The target is a bacterial exopolyphosphatase: MRIVTRPDFDGLVCAVLIFEAENITAPVKWIEPHEIQKNLAEIKDGDIIANLPYDDRCSMWFDHHYSNMTDSTFKGSFRIAPSAAGVVFDYYEGKFKNDYKELVRETDKIDSADLSMDEVSYPEKYPYILLSMTVSNRNMADEQYWNKLVRLLRKHDITEVMKDPEVMKRCAAAVEENKIYKLVLKKNTILKGQVSITDLRPYDNAPEGNRFLVYSLYPEAFVSVRIRYDSESKEKIALSVGHSIFNRKCNVNVGSMLTKFSGGGHRGAGACRFPSSKADEYINEIISILIENRPEQQ

The starting design is a helical minibinder of 83 residues: SKDYDEEEFKEKYGKNALRMLMYLQFRYGETVEEFLKMYENLKKFAQNSDKDNEEVLEEDFDDEGAADEELKQDGLNLISDLR

This is the structural model for those sequences.
Amino acid sequence: MRIVTRPDFDGLVCAVLIFEAENITAPVKWIEPHEIQKNLAEIKDGDIIANLPYDDRCSMWFDHHYSNMTDSTFKGSFRIAPSAAGVVFDYYEGKFKNDYKELVRETDKIDSADLSMDEVSYPEKYPYILLSMTVSNRNMADEQYWNKLVRLLRKHDITEVMKDPEVMKRCAAAVEENKIYKLVLKKNTILKGQVSITDLRPYDNAPEGNRFLVYSLYPEAFVSVRIRYDSESKEKIALSVGHSIFNRKCNVNVGSMLTKFSGGGHRGAGACRFPSSKADEYINEIISILIENRPEQQ
Amino acid sequence: SKDYDEEEFKEKYGKNALRMLMYLQFRYGETVEEFLKMYENLKKFAQNSDKDNEEVLEEDFDDEGAADEELKQDGLNLISDLR
Repeated sequence: MRIVTRPDFDGLVCAVLIFEAENITAPVKWIEPHEIQKNLAEIKDGDIIANLPYDDRCSMWFDHHYSNMTDSTFKGSFRIAPSAAGVVFDYYEGKFKNDYKELVRETDKIDSADLSMDEVSYPEKYPYILLSMTVSNRNMADEQYWNKLVRLLRKHDITEVMKDPEVMKRCAAAVEENKIYKLVLKKNTILKGQVSITDLRPYDNAPEGNRFLVYSLYPEAFVSVRIRYDSESKEKIALSVGHSIFNRKCNVNVGSMLTKFSGGGHRGAGACRFPSSKADEYINEIISILIENRPEQQ
Repeated sequence: SKDYDEEEFKEKYGKNALRMLMYLQFRYGETVEEFLKMYENLKKFAQNSDKDNEEVLEEDFDDEGAADEELKQDGLNLISDLR
């Protein structure tokens, strides 16, 4: 039997729970959802799939996201839930020798982005959140680290996990990156009414960071605008708009608004691109619509 | 309130559109009417094959929470369905 999961915090905790509930000696197979969806991964009999789309070659399946809902008959469990780890935990109720309730509760919070402003601004105060920030699904070179985290979380509470030298190093890097991005936001963000505007055009390569951070730094804003050049040529502006996850008073359907500016999206977030020669006109118009905060529908 | 039949919606617009609607209603309170306006915009986009708009749409669906990659993938799948 083999565990197949994705390298995010939810997937790691699924692996912890399945190792403790089943007799598995094979290494975890770490994959991304598109590898199943595009039939790039070799799924085989004896595979336990967690936090990934269903594949009929598997022996068991666990998932929590409605986008992966299936009519197929399978062994395991699926339900709409804050995390796949919670689904796995409930399925194996009574099979654990250790207490994983806190780990699962924290995984639910992290995976559903049920985070406070303080948790977003100061992750160094919140060990599970900080640990989750060391897990990235962008670089499969981290496989040894993911495997180490699974071993640590099986055997130790969070306090002991956070003492591991590699965990400490990666946590320190995540804290430093968060501090740097806070400074970028503070330097380049202004408020107009209850709209925050972060203008990153001065940078040749616009800095990136925690997308929730601007909302915690400017809690009076109900919506945020981020502006950058689209590429090194600086011929086009790239602009994004997002509702605050904390201050939910924005009435504007962002996607509908941005269709007027060659963009789109959904109610809560969207983006557009336009020539730099139109920057003053379009940016001012977008900000004016957001400041007025009128609902689109009757 | 549900002013639509899920099976009828799935038949008319496809499973990816239904999945996106259900998520956006749950997470953002998007109405069926708002979703269908977005759907028509995506349909026009898919017919034009603009590379710049593909990058923008990936950012459009970059969800603030746990549905980060799944919402983005559902959006890309929907664009593929419309082409």

The site centers on the target's glycine-rich stretch from G263 to A271, which offers exposed backbone along with the side chains of H266 and R267. Nearby lie the target's R211, R226, R228 and R273, while its loop from H65 to M69 forms a second patch. All structures and binding effects described here are computed predictions, and none has been measured in an experiment.

## Mutant 1: M38H and E69Y

Replacing M38 in helix 3 with histidine and E69 in helix 6 with tyrosine puts the design behind the start in the prediction. M38 rests against the target's G265 and H266, whereas E69 only grazes its R6 and N137. The mutant cannot be placed reliably on the target, so its contacts are unknown and neither replacement can be blamed alone. Both are dropped.

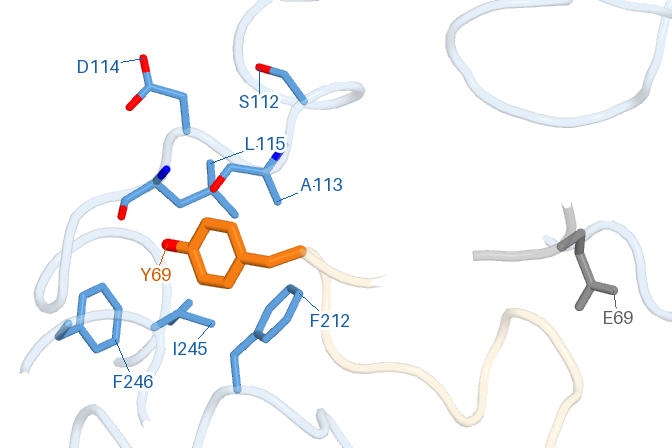
E69Y laid onto the starting pose, with the old side chain in gray, the new one in orange and target residues including S112, A113 and F212 in blue. These views use one predicted model apiece and draw its polar contacts as dashes; the text counts only contacts that most of the models share.

## Mutant 2: K37E and D62G

With K37E in helix 3 and D62G in the loop after helix 4, the mutant comes out far ahead in the prediction. Position 37 trades a salt bridge with the target's E296 for a hydrogen bond to its S256. Position 62 gives up a salt bridge with the target's R211, and the glycine sits lightly by its G270 and A271.

The binder also shifts. Its E59 loses salt bridges to the target's R228 and R273, but D60 gains a backbone hydrogen bond with the target's A271 and F61 meets its G265. Glycine may let the two backbones approach more closely, although the credit cannot be divided between the replacements. Both are carried forward.

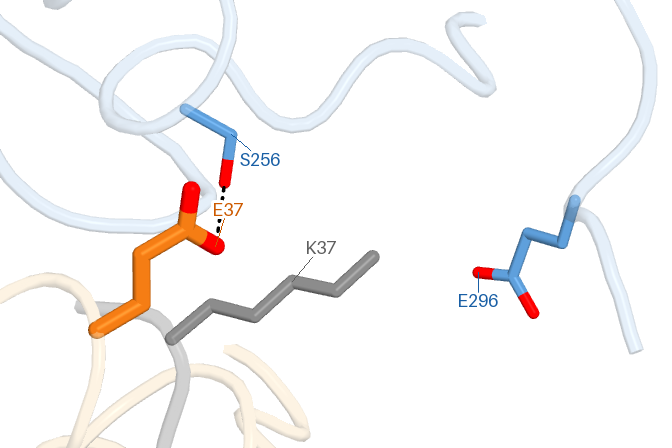
K37E with the target's S256 and E296.

## Mutant 3: E59Q

E59Q, in helix 4, comes out level with the best design so far and is not kept. Glutamate and glutamine both lie against the target's R273. With no salt bridge here in the current pose, the negative charge seems to add little.

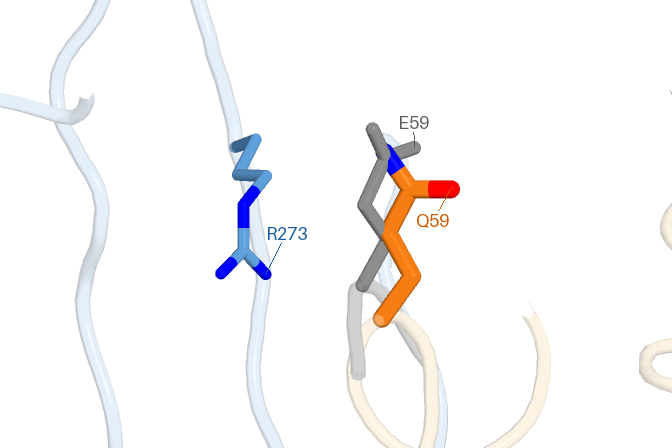
E59Q beside the target's R273.

## Mutant 4: E58W

The prediction places E58W, also in helix 4, far behind. E58 forms a salt bridge with the target's R228, while tryptophan finds no lasting partner. The binder shifts, and its D60 loses hydrogen bonds to the backbone of the target's G265 and A271. A few new contacts elsewhere do not compensate. E58 stays, and probably helps hold this helix in register.

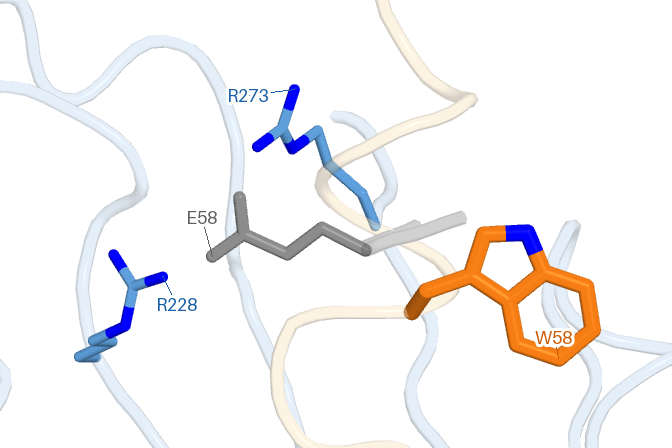
E58W with the target's R228 and R273.

## Mutant 5: D60F

D60F, in helix 4, comes out ahead in the prediction and becomes part of the best design so far. The aspartate side chain hydrogen bonds to the backbone of the target's G264 and G265. Phenylalanine instead lies over these glycines, while its own backbone keeps the bonds to the target's G265 and A271.

Glycines leave the flat peptide surface exposed, which plausibly suits a ring better than a charge that must shed water. The binder's N41 and Q73 also gain hydrogen bonds, to the target's T259 and Q37 respectively.

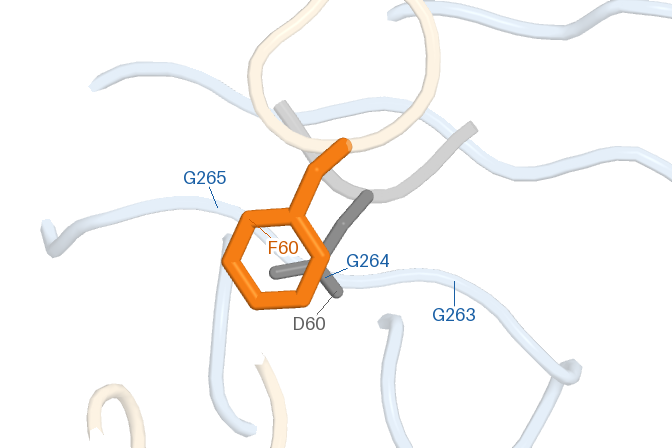
D60F with the target's G263, G264 and G265.

## Mutant 6: M22A and E70N

Together, M22A in helix 2 and E70N in helix 6 leave the prediction about where it stands. Alanine retains little of methionine's contact with the target's Y66. Asparagine loses glutamate's hydrogen bond to the backbone of the target's S67 and scarcely reaches its H65. The binder's M38 gains contact with the target's G265, but the contacts do not clearly explain the tie. Neither replacement is kept.

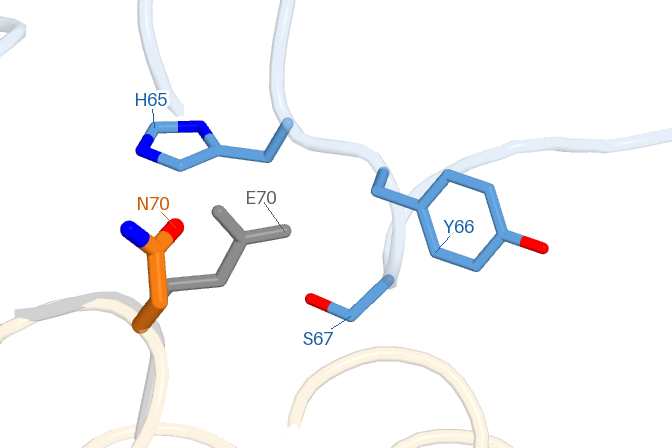
E70N with the target's H65, Y66 and S67.

## Mutant 7: D63E

D63E, in helix 5, finishes neither ahead nor behind. The longer side chain moves its salt bridge from the target's R226 to R228 and approaches the like charge of the target's E208. One arginine partner appears roughly as useful as the other, and D63 remains.

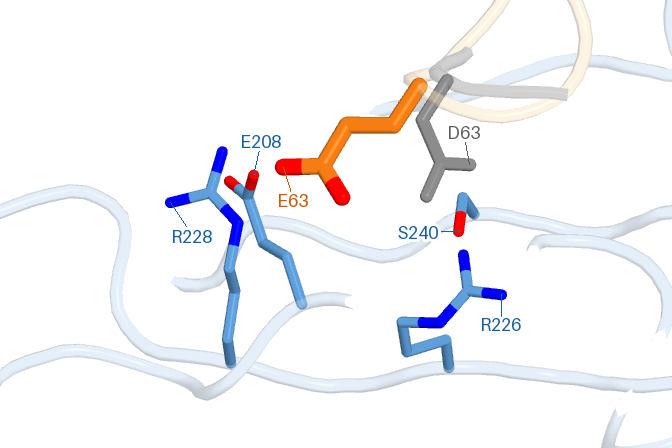
D63E among the target's E208, R226, R228 and S240.

## Mutant 8: E37L

In helix 3, E37L ties with the best design so far and is set aside. The hydrogen bond to the target's S256 disappears, and leucine makes no stable contact in its place. That bond therefore looks dispensable. Any contribution from the earlier K37E may owe more to removing lysine than to adding glutamate.

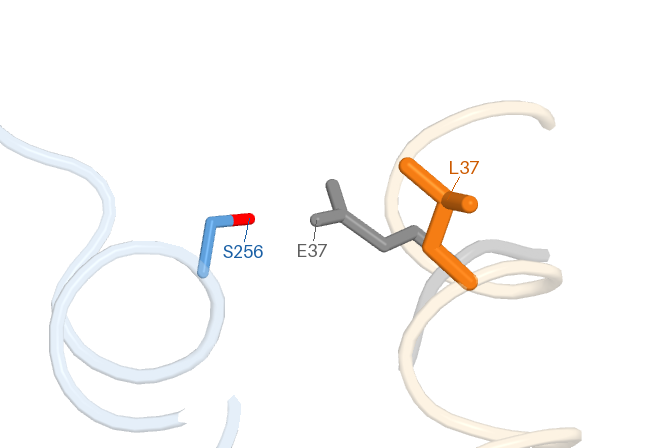
E37L near the target's S256.

## Mutant 9: G62N

The loop replacement G62N comes out behind in the prediction. Asparagine makes fuller contact than glycine, pressing against the target's S240 and G270, but its neighbors lose ground. The binder's D63 loses its salt bridge with the target's R226, and E64 no longer rests on the target's Y215. A side chain here seems to crowd the adjoining segment out of position, so glycine stays.

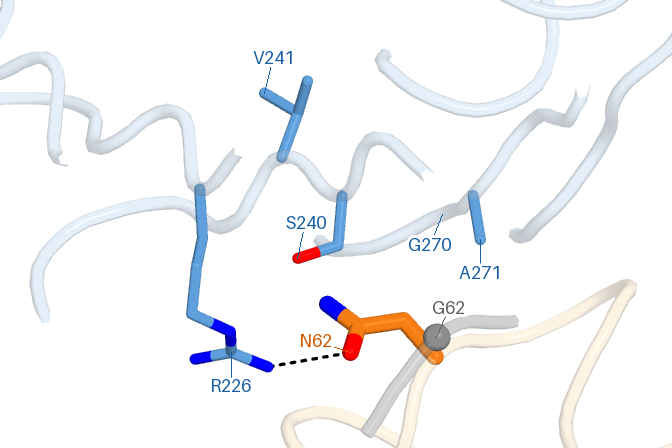
G62N with the target's R226, S240, V241, G270 and A271.

## Mutant 10: D74L

D74L, in helix 6, moves the design ahead in the prediction and is carried forward. Aspartate hydrogen bonds to the target's S67, whereas leucine nestles against both S67 and Y66. The binder's R19 also gains contacts with the target's Y66 and M69, although Q73 loses some with the target's P33 and Q37. Covering the tyrosine with a nonpolar side chain probably outweighs the lost hydrogen bond.

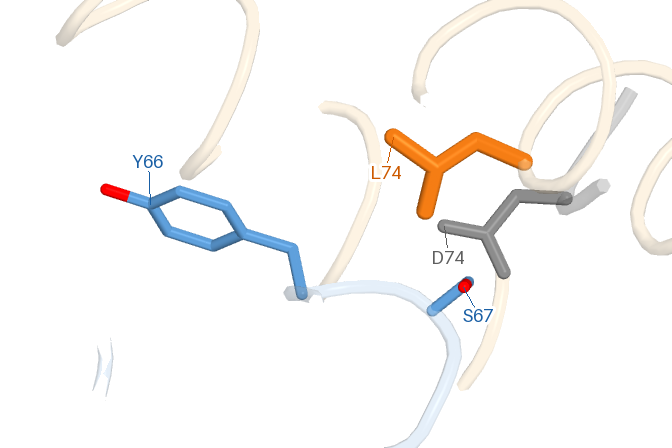
D74L with the target's Y66 and S67.

## Mutant 11: Y28P

The prediction is essentially unchanged by Y28P in helix 2. Tyrosine contacts the target's H266 and G268, and proline reaches both as well as R267. Proline often disrupts helices, but may be tolerated here because this helix is about to end. Y28 is retained.

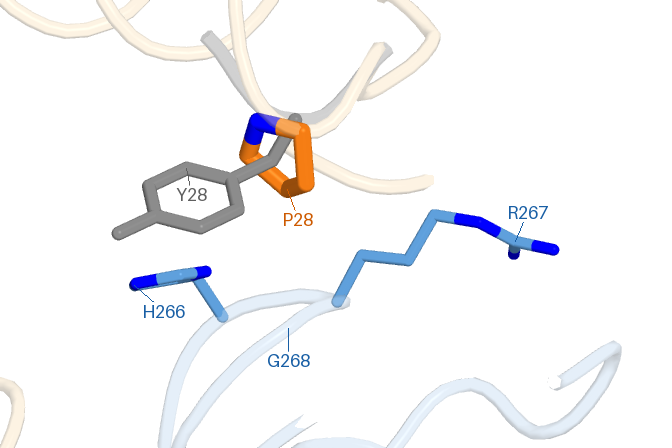
Y28P with the target's H266, R267 and G268.

## Mutant 12: R19A

R19A, in helix 2, comes out even with the best design so far. Arginine lies along the target's Y66, S67 and M69 and hydrogen bonds to the backbone of the last two, while alanine hardly reaches the loop. The contacts do not explain why this loss costs so little. R19 stays, but a well-connected residue is not necessarily an essential one.

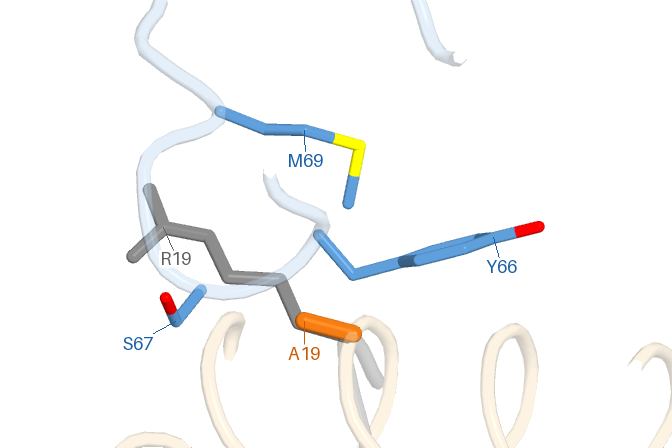
R19A with the target's Y66, S67 and M69.

## Mutant 13: F60H

With F60H in helix 4, the design holds level in the prediction. Histidine still covers the target's G264 and G265 and adds a side-chain hydrogen bond to the G265 backbone, though the backbone bond to the target's A271 is lost. The tie fits the idea that a flat ring suits this surface, even a fairly polar one. F60 is kept.

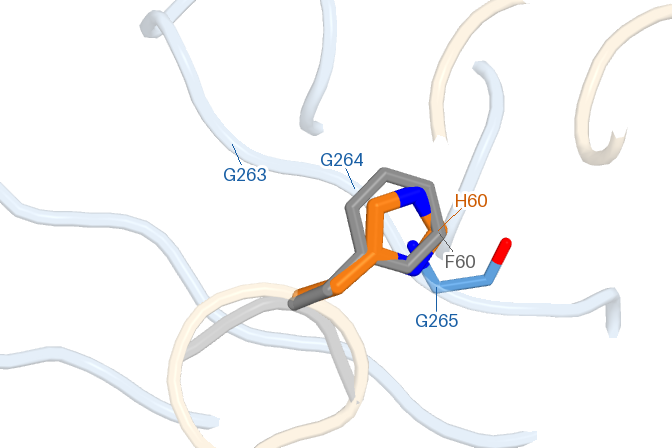
F60H with the target's G263, G264 and G265.

## Mutant 14: E59V

E59V, in helix 4, makes no clear difference to the prediction and is not adopted. Valine leans on the target's R273 as glutamate does. Elsewhere, the binder's F45 meets the target's G263, and F60 loses its bond to the target's A271. Charged, polar and nonpolar residues all fare alike at position 59, suggesting an undemanding contact.

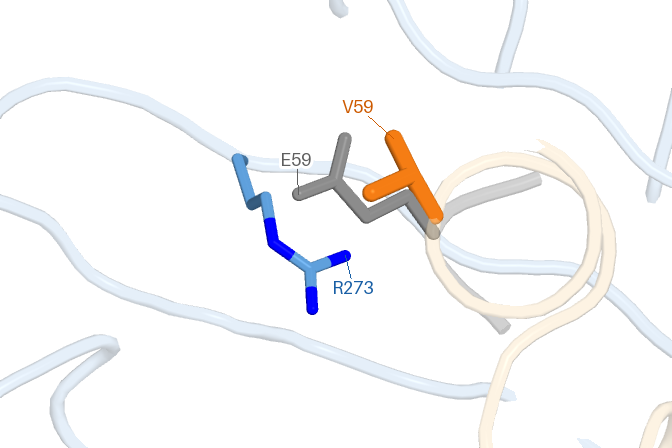
E59V beside the target's R273.

## Mutant 15: F61M

F61M, at the end of helix 4, comes out on a par with the best design so far. Phenylalanine sits against the target's G265 and H266, while methionine only brushes its G265 and A269 to A271. The binder's F45 gains contact with the target's G263, but Y28 and F60 each lose an interaction. These contacts leave the tie unexplained, and F61 remains.

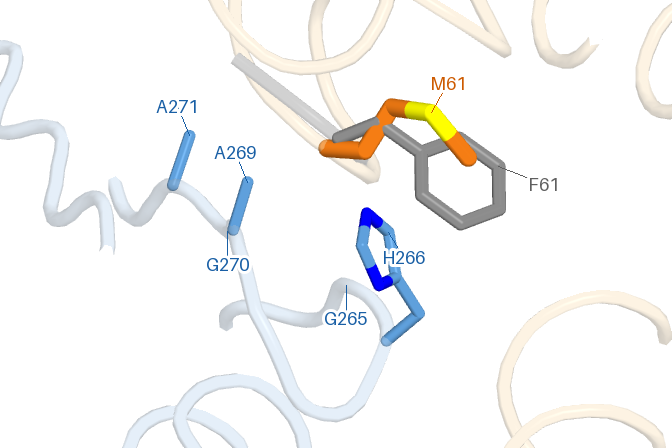
F61M with the target's G265, H266, A269, G270 and A271.

## The final design and what the target favors

The best design overall carries K37E, D60F, D62G and D74L, and comes out far ahead of the start in the prediction, with a confidently modelled interface.

Its sequence is: SKDYDEEEFKEKYGKNALRMLMYLQFRYGETVEEFLEMYENLKKFAQNSDKDNEEVLEEFFGDEGAADEELKQLGLNLISDLR

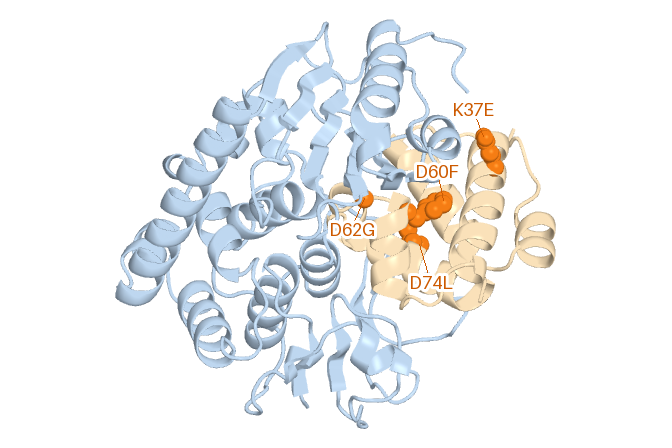
The final complex, with the target in pale blue, the binder in pale orange and the side chains that differ from the start as orange spheres.

The predictions favor a binder that fits closely along the target's glycine-rich stretch. That means a flat ring, phenylalanine or histidine, at binder position 60 over the target's G264 and G265, supported by backbone hydrogen bonding, and glycine at binder position 62. On either side, acidic residues at binder positions 58 and 63 pair with the target's arginines. At the second patch, nonpolar leucine is favored over aspartate at binder position 74, against the target's Y66.

Binder positions 19, 28, 59 and 61 tolerate the replacements tried, as do 22 and 70 when changed together, and position 37 accepts leucine as readily as glutamate. The predictions argue most strongly against trading the binder's E58 for bulky tryptophan. They also disfavor filling position 62 with asparagine and combining M38H with E69Y.